# A helical minibinder on a Kordiimonas outer membrane protein

The starting design is a 77-residue minibinder that lays two helices across the β-strands of an outer membrane protein from Kordiimonas.

Target sequence: MKNTIIAIASAAFLSSVAVADDTKKFDGAFAGVEAGYADFGAADAFIYGAEAGYRKQFNNNVVVGIEGTFTGVDLNGVDFLWSTTLTAGRTFGTNNDHLLFLGAGLAQINTDFGSSEAFKTDLGYEYALENGFSVRVKATTYDFDDFQTTAGISYRF

Starting design: DDDDDDDDDEILRAVLRLMIAVAKAFYKIKPSKNSPKGIFIRLHFSALYIIFADLGDEFPDEFEEFKELYDDFFKRN

Predicted complex (target, then binder):
Amino acid sequence: MKNTIIAIASAAFLSSVAVADDTKKFDGAFAGVEAGYADFGAADAFIYGAEAGYRKQFNNNVVVGIEGTFTGVDLNGVDFLWSTTLTAGRTFGTNNDHLLFLGAGLAQINTDFGSSEAFKTDLGYEYALENGFSVRVKATTYDFDDFQTTAGISYRF
Amino acid sequence: DDDDDDDDDEILRAVLRLMIAVAKAFYKIKPSKNSPKGIFIRLHFSALYIIFADLGDEFPDEFEEFKELYDDFFKRN
Repeated sequence: MKNTIIAIASAAFLSSVAVADDTKKFDGAFAGVEAGYADFGAADAFIYGAEAGYRKQFNNNVVVGIEGTFTGVDLNGVDFLWSTTLTAGRTFGTNNDHLLFLGAGLAQINTDFGSSEAFKTDLGYEYALENGFSVRVKATTYDFDDFQTTAGISYRF
Repeated sequence: DDDDDDDDDEILRAVLRLMIAVAKAFYKIKPSKNSPKGIFIRLHFSALYIIFADLGDEFPDEFEEFKELYDDFFKRN
């Protein structure tokens, strides 16, 4: 029914105006999955993993946070990679539903020969959907060299 | 909470200082301009400048430090 659709849209608009939580699209705990591609110079690999973290979105729409990842690498001799990253970003758009962010952190790369540590640097973009999900793309370097690009979907609790 | 503003400022200051330190490390690297690393480095500098755009008055020492690096980076490129 058209009248039901109009009433639902009006309630959603009023809810958006009245609810402070809705205005901070990137605040709080989140978790998601990602997949992508890593270039290790002489070799490249598909990667896939999970992410989780916590972000604080300030009233001026700067967003800072901490994010952990656990990543599988489709490359012989590499078992998995995990990381911890501090992030800083800023929202934009009329609904503050676009996020540009940078990250810096540490990763541990677990291989057949033991583990290695690397400095991790991220540049990313995230778009918040209405239902608490978001989509992300992220470019990452390890030790200011090896290049990785991922895309993912996350949920904000 | 009344104390949230002071804690928020110190968290944000620490993260901004980390991002400046990363920018300094990138400044030392001279990759091909159109390589994936070259593009990443330019985007890192540009994104950090955008993040600082509304924070320069609140964090003047950090902003001045980054602005000098930013201006020099893009002058040489």

Along the binder's first helix, L12, V15, L18, M19, V22 and F26 follow a largely nonpolar track from target F58 to F144. The second helix runs back, with F40 over target L123 and its neighbours and H44, A47, L48 and I51 around target L102. Salt bridges at either end join binder K37 to target D145 and binder D54 to target R90.

All structures and binding outcomes here are computational estimates, and none has been measured. Each variant makes several replacements in the running best, initially the starting binder.

## The first helix and its neighbours

With D4→Y/D6→P/V15→I/I29→L, predicted binding is stronger, and the variant becomes the running best. Where D4 had no steady partner, Y4 lies against target F58 and hydrogen-bonds to target N60. The longer I15 reaches target V64 as well as A88. These additions plausibly explain the gain, since P6 makes no lasting contact and L29 only grazes target F144.

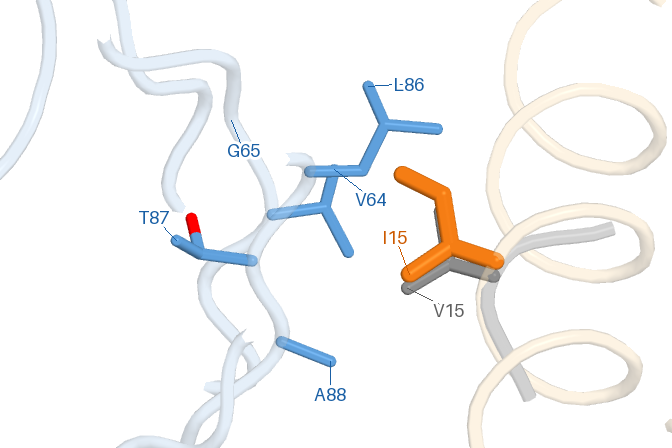
V15→I beside target V64 and A88, with the old side chain gray, the new one orange and target residues blue. Throughout, dashed lines are the polar contacts of just the one model drawn; the text goes by what most predictions agree on, which may be fewer bonds.

M19→L/K37→M/F40→Y comes out far behind in the prediction, with no reliable placement on the target. Methionine cannot keep K37's salt bridge to target D145, and tyrosine brings a hydroxyl to the site where F40 meets target L123 and A139. Either could be costly.

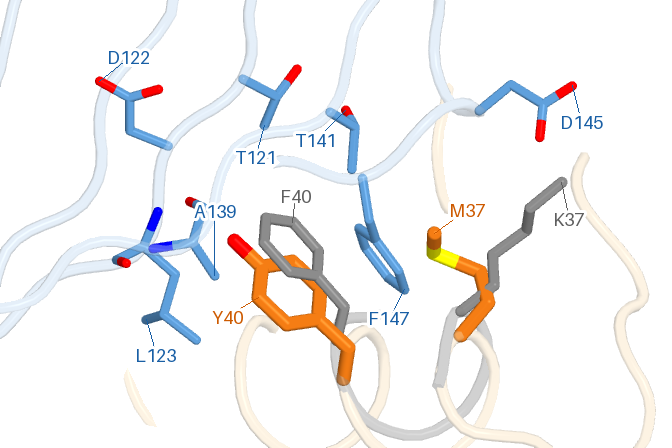
F40→Y and K37→M, overlaid on the earlier pose, near target L123, A139 and D145.

Y4→D/L12→E/V22→T is predicted to diminish binding sharply, and no convincing complex emerges. The variant gives up the ring that met target F58 and puts a carboxylate where L12 touched target V62. Both changes probably suit these nonpolar partners poorly.

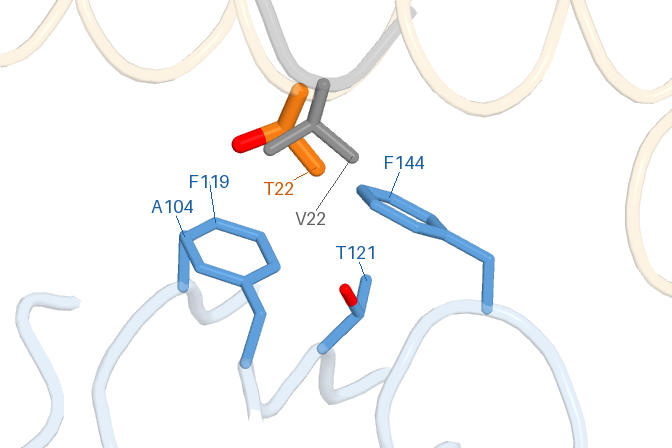
V22→T, overlaid on the earlier pose, near target F119 and T121.

Predicted binding is much weaker for I15→V/L18→F/L43→K, whose position on the target is uncertain. The starting design accommodates V15, so suspicion falls on the bulkier ring beside target L86 and A104, or on the charge facing target L123.

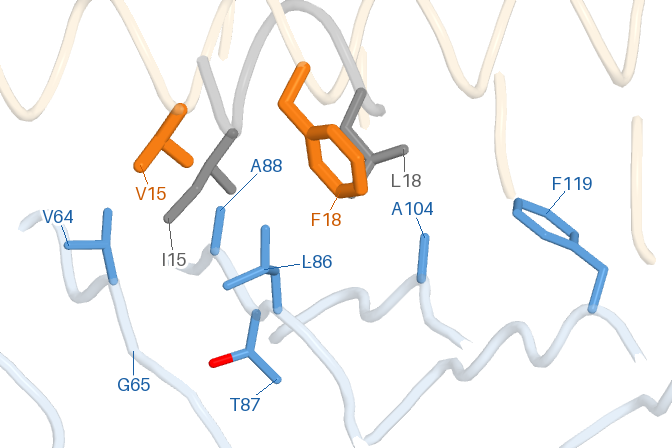
I15→V and L18→F with target V64, L86 and A104.

## The salt bridges

D8→N/L12→F/A25→V/K37→H falls far behind in the prediction and yields no dependable pose. Binder D8 and K37 had paired with target K56 and D145, and neither asparagine nor a mostly neutral histidine supplies the same charge. Extra bulk at binder positions 12 and 25 may also interfere.

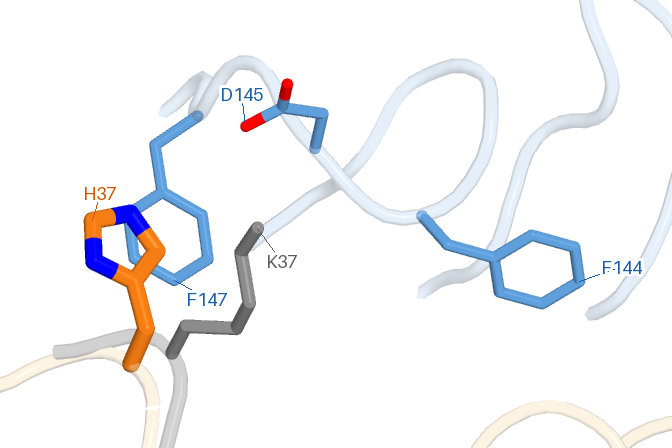
K37→H, overlaid on the earlier pose, near target D145 and F147.

For D8→I/K37→Y/F40→Y/A47→Y, predicted binding is again much weaker, with the arrangement unresolved. The same two charges disappear, and a large ring replaces the small A47 against target L100 and L102, where it may not fit.

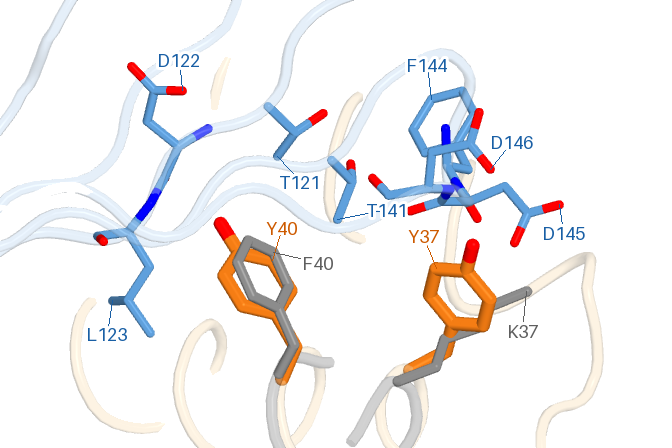
F40→Y and K37→Y, overlaid on the earlier pose, near target L123, T141 and D145.

## The central strands

M19→L/V22→S/H44→F is predicted to boost binding greatly and becomes the running best. F44 keeps histidine's contact with target L102 and adds T121, plausibly because a nonpolar ring suits this surface. L19 retains target L102 and G103 but not T87 or A104, while S22 only brushes valine's former partners, target F119 and T121. Nearby, binder L12, I15 and L18 gain contacts, suggesting that the helix settles differently. No single replacement can be given the credit.

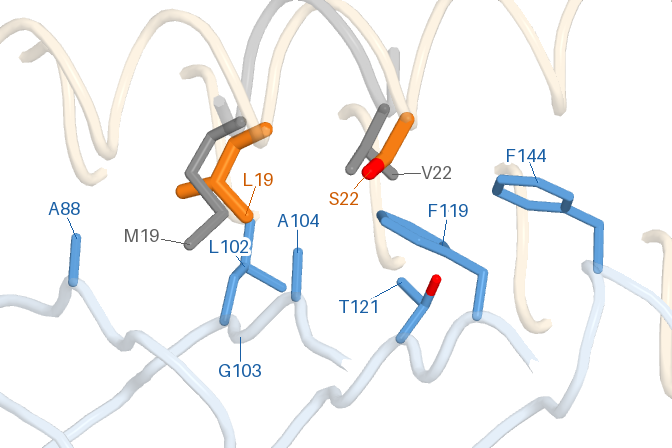
M19→L and V22→S with target L102, G103, F119 and T121.

I15→Y/F26→H/I50→Y comes out far behind in the prediction. Y15 hydrogen-bonds to the backbone of target G65 but leaves target A88, and Y50 loses target L100. H26 presents a more polar ring to target T121 and F144. The new bond apparently cannot make up for poorer nonpolar contact.

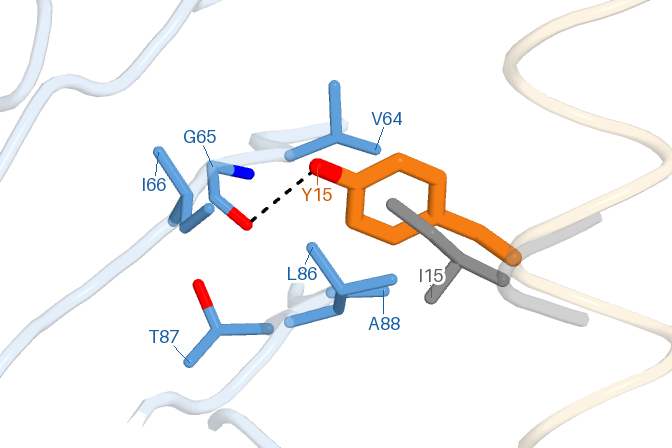
I15→Y with target V64, G65 and A88.

A25→G/L43→H/F52→Y makes predicted binding much weaker. G25 and H43 scarcely reach target F144 and L123, which their predecessors rested against, and Y52 finds no steady partner. Besides thinning the interface, glycine may destabilize the first helix.

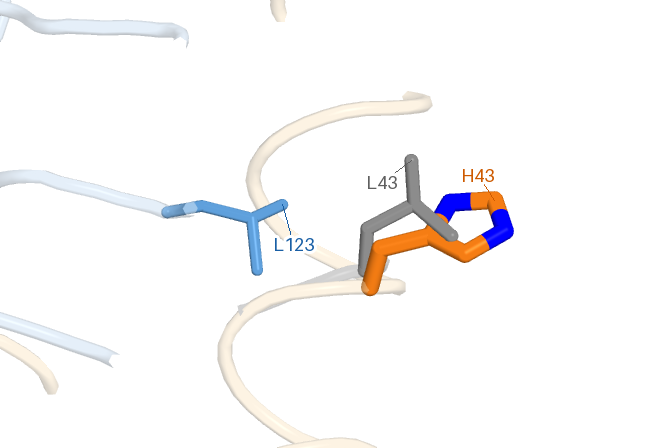
L43→H beside target L123.

The prediction puts L12→F/L19→H/F26→I/I51→A far behind, without a trustworthy pose. Polar histidine replaces the leucine over target L102 and G103, while alanine lacks I51's reach toward target G89 and L102. Both may erode the nonpolar centre, although the other replacements could contribute.

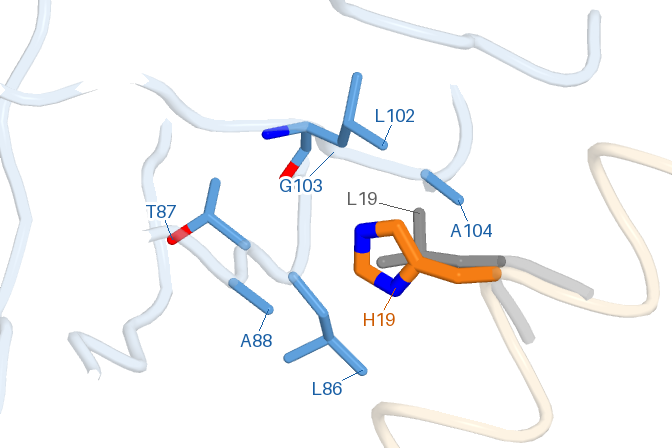
L19→H, overlaid on the earlier pose, near target L102 and G103.

L18→F/S22→I/F44→Y is predicted to diminish binding greatly. Yet F18 and Y44 keep their predecessors' partners, and I22 sits more fully against target A104 and F119. Binder D8 loses its salt bridge to target K56 and binder I15 leaves target L86, but the contacts do not clearly explain so large a drop.

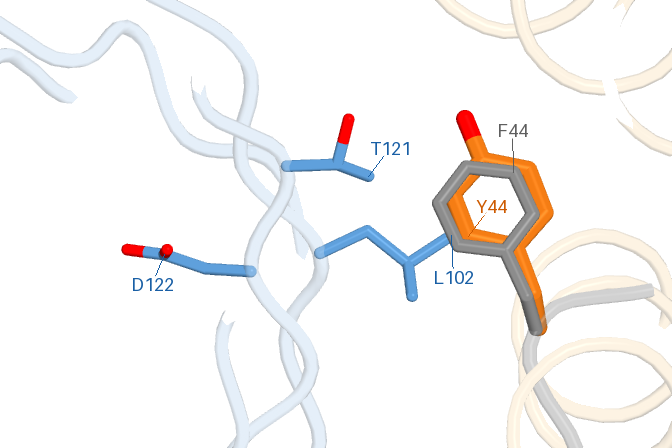
F44→Y with target L102 and T121.

With L12→P/K37→H/F40→Y/F44→L, predicted binding is far weaker and no pose is well supported. Proline probably distorts the helix where L12 met target V62 and V64. The variant also removes the lysine paired with target D145 and the ring over target L102 and T121.

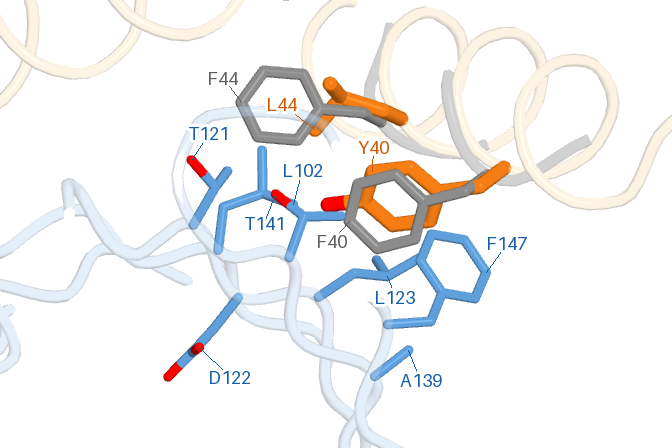
F40→Y and F44→L, overlaid on the earlier pose, near target L102, T121 and L123.

L12→V/I15→R/L19→F/I50→L also trails badly in the prediction. R15 hydrogen-bonds to the target backbone at G65 and T87, and F19 spreads onto target T87, A88 and A104. However, V12 nearly loses touch with the target, and L50 leaves target L100. Those losses, along with the cost of stripping water from arginine, may outweigh the additions.

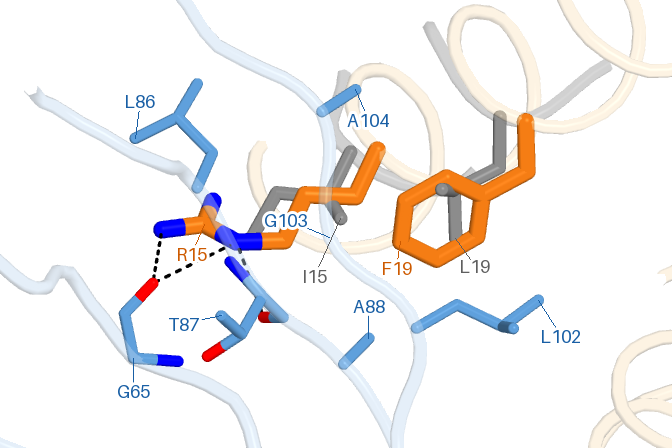
I15→R and L19→F with target G65, T87 and L102.

## The rim and the second helix

D1→S/D5→S/A25→E/D54→S comes out ahead in the prediction and is carried forward as the running best. D54 had by now lost its steady contact with target R90, whereas S54 hydrogen-bonds to it. Binder I50 and I51 also gain target F92 and A88, respectively. E25 stays against target F144, and S1 and S5 make little or no contact. Better seating of the second helix is one possible explanation, and reduced negative charge is another.

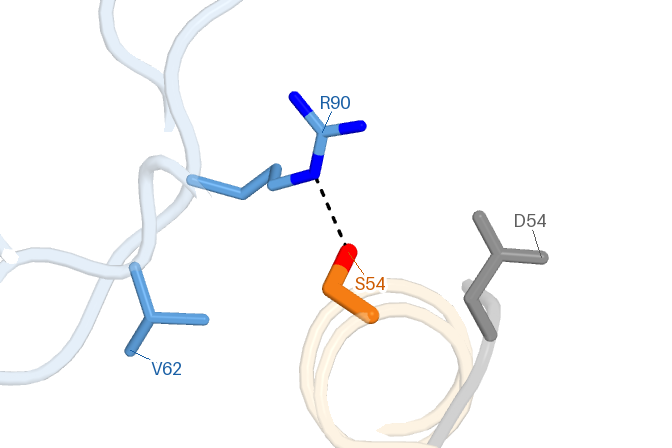
D54→S with target V62 and R90.

Predicted binding is much weaker after I15→P/L29→F/L43→S/I51→T. Of their predecessors' target partners, P15 keeps only L86 and T51 only G89. S43 hardly reaches target L123, while F29 remains on target F144. Lost nonpolar coverage and a proline within the helix are both likely liabilities.

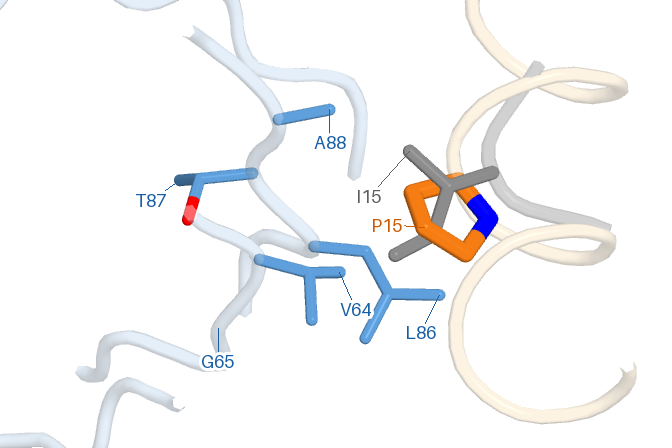
I15→P with target V64, L86 and T87.

L19→E/E25→L/L48→Y/I50→V is predicted to diminish binding severely, leaving no credible placement. Binder L19 and L48 had approached target L102 from different helices. A carboxylate there would probably be costly to bury, and tyrosine may crowd the site.

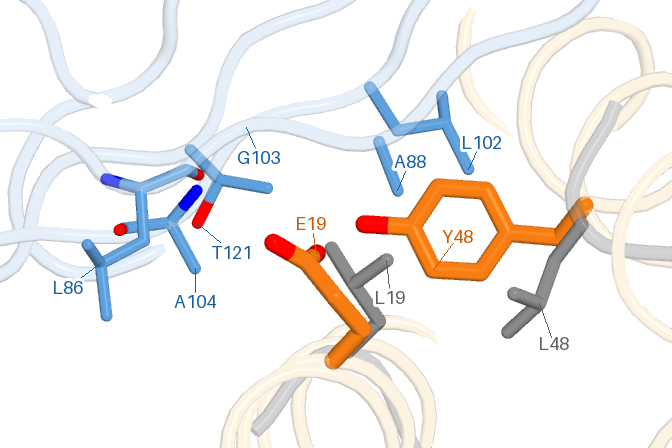
L19→E and L48→Y, overlaid on the earlier pose, near target L102 and G103.

L12→A/E25→L/F44→A/A47→N lands far behind in the prediction, also without a settled pose. Alanines shorten the side chains that covered target V64, L102 and T121, and asparagine brings an amide toward target L100. The nonpolar match presumably suffers along both helices.

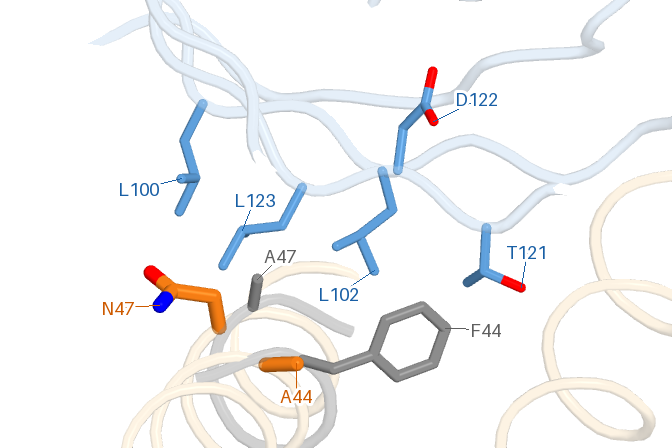
A47→N and F44→A, overlaid on the earlier pose, near target L100, L102 and T121.

For D2→N/S22→D/F40→Y/I51→A, predicted binding is far weaker. Y40 keeps phenylalanine's partners and adds hydrogen bonds to target T121 and the backbone of target A139. Meanwhile, A51 loses hold of target A88, G89 and L102, N2 drops the hydrogen bond to target N59, and D22 sets a charge against target T121 and F144. Any benefit from the hydroxyl appears to be outweighed.

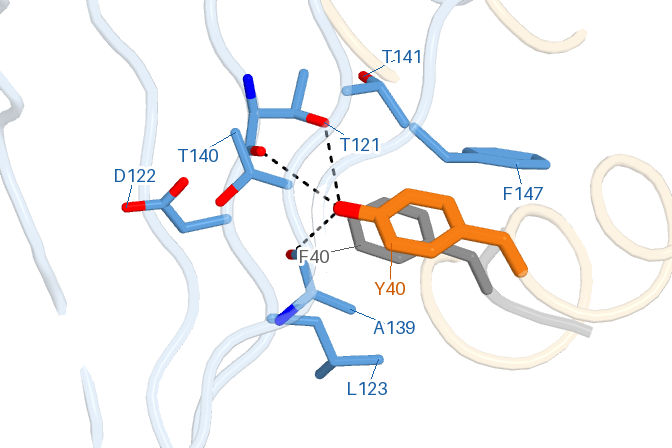
F40→Y with target T121, L123 and A139.

D7→E/K37→R/I50→L/I51→Q comes out behind in the prediction, though less dramatically. R37 preserves the salt bridge to target D145, and E7, like D7, has no steady partner. The likelier cause is that L50 slips away from target R90 and F92, while Q51 keeps target G89 but loses A88 and L102.

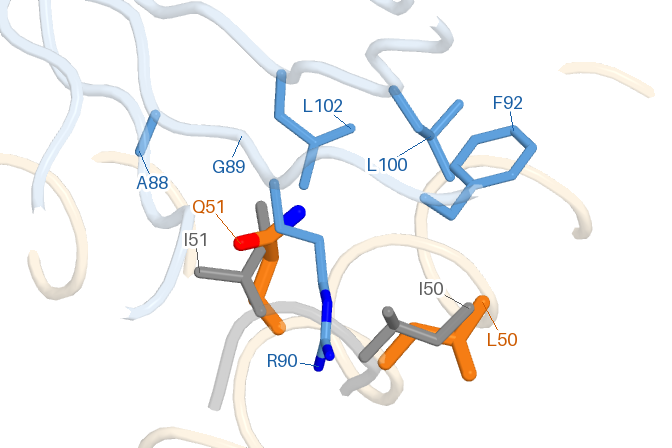
I51→Q and I50→L with target A88, R90, F92 and L102.

## The interface as a whole

The best design overall combines D4→Y/D6→P/V15→I/I29→L, M19→L/V22→S/H44→F and D1→S/D5→S/A25→E/D54→S. Its predicted binding is much stronger than that of the starting design, and its interface is modelled with confidence.

Final design: SDDYSPDDDEILRAILRLLIASAKEFYKLKPSKNSPKGIFIRLFFSALYIIFASLGDEFPDEFEEFKELYDDFFKRN

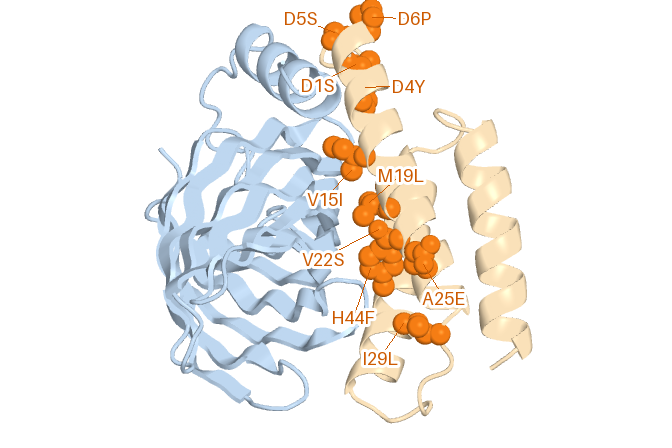
The final complex, with the target pale blue, the binder pale orange and side chains that differ from the start as orange spheres.

Because replacements come in groups, preferences at individual positions remain inferences. The predictions favor continuous nonpolar coverage of the target's strands. On the first helix, that means aliphatic L12, I15, L18 and L19 over target V64, L86, A104 and L102, a small neutral residue at binder position 22, and aromatic F26 against target F144. On the second, it means F40 and L43 over target L123, with aromatic F44, small A47 and aliphatic L48 and I51 around target L102, and I50 beside target F92.

Polar interactions are favored at the rim, where binder Y4, D8, K37 and S54 pair with target N60, K56, D145 and R90, respectively. The predictions disfavor combinations that put charge in the centre, shorten its nonpolar side chains, enlarge those that already fit, remove the positive charge at binder position 37, or place proline in the middle of the first helix. Extra hydrogen bonds to the central strands do not rescue the variants that give up nonpolar contact.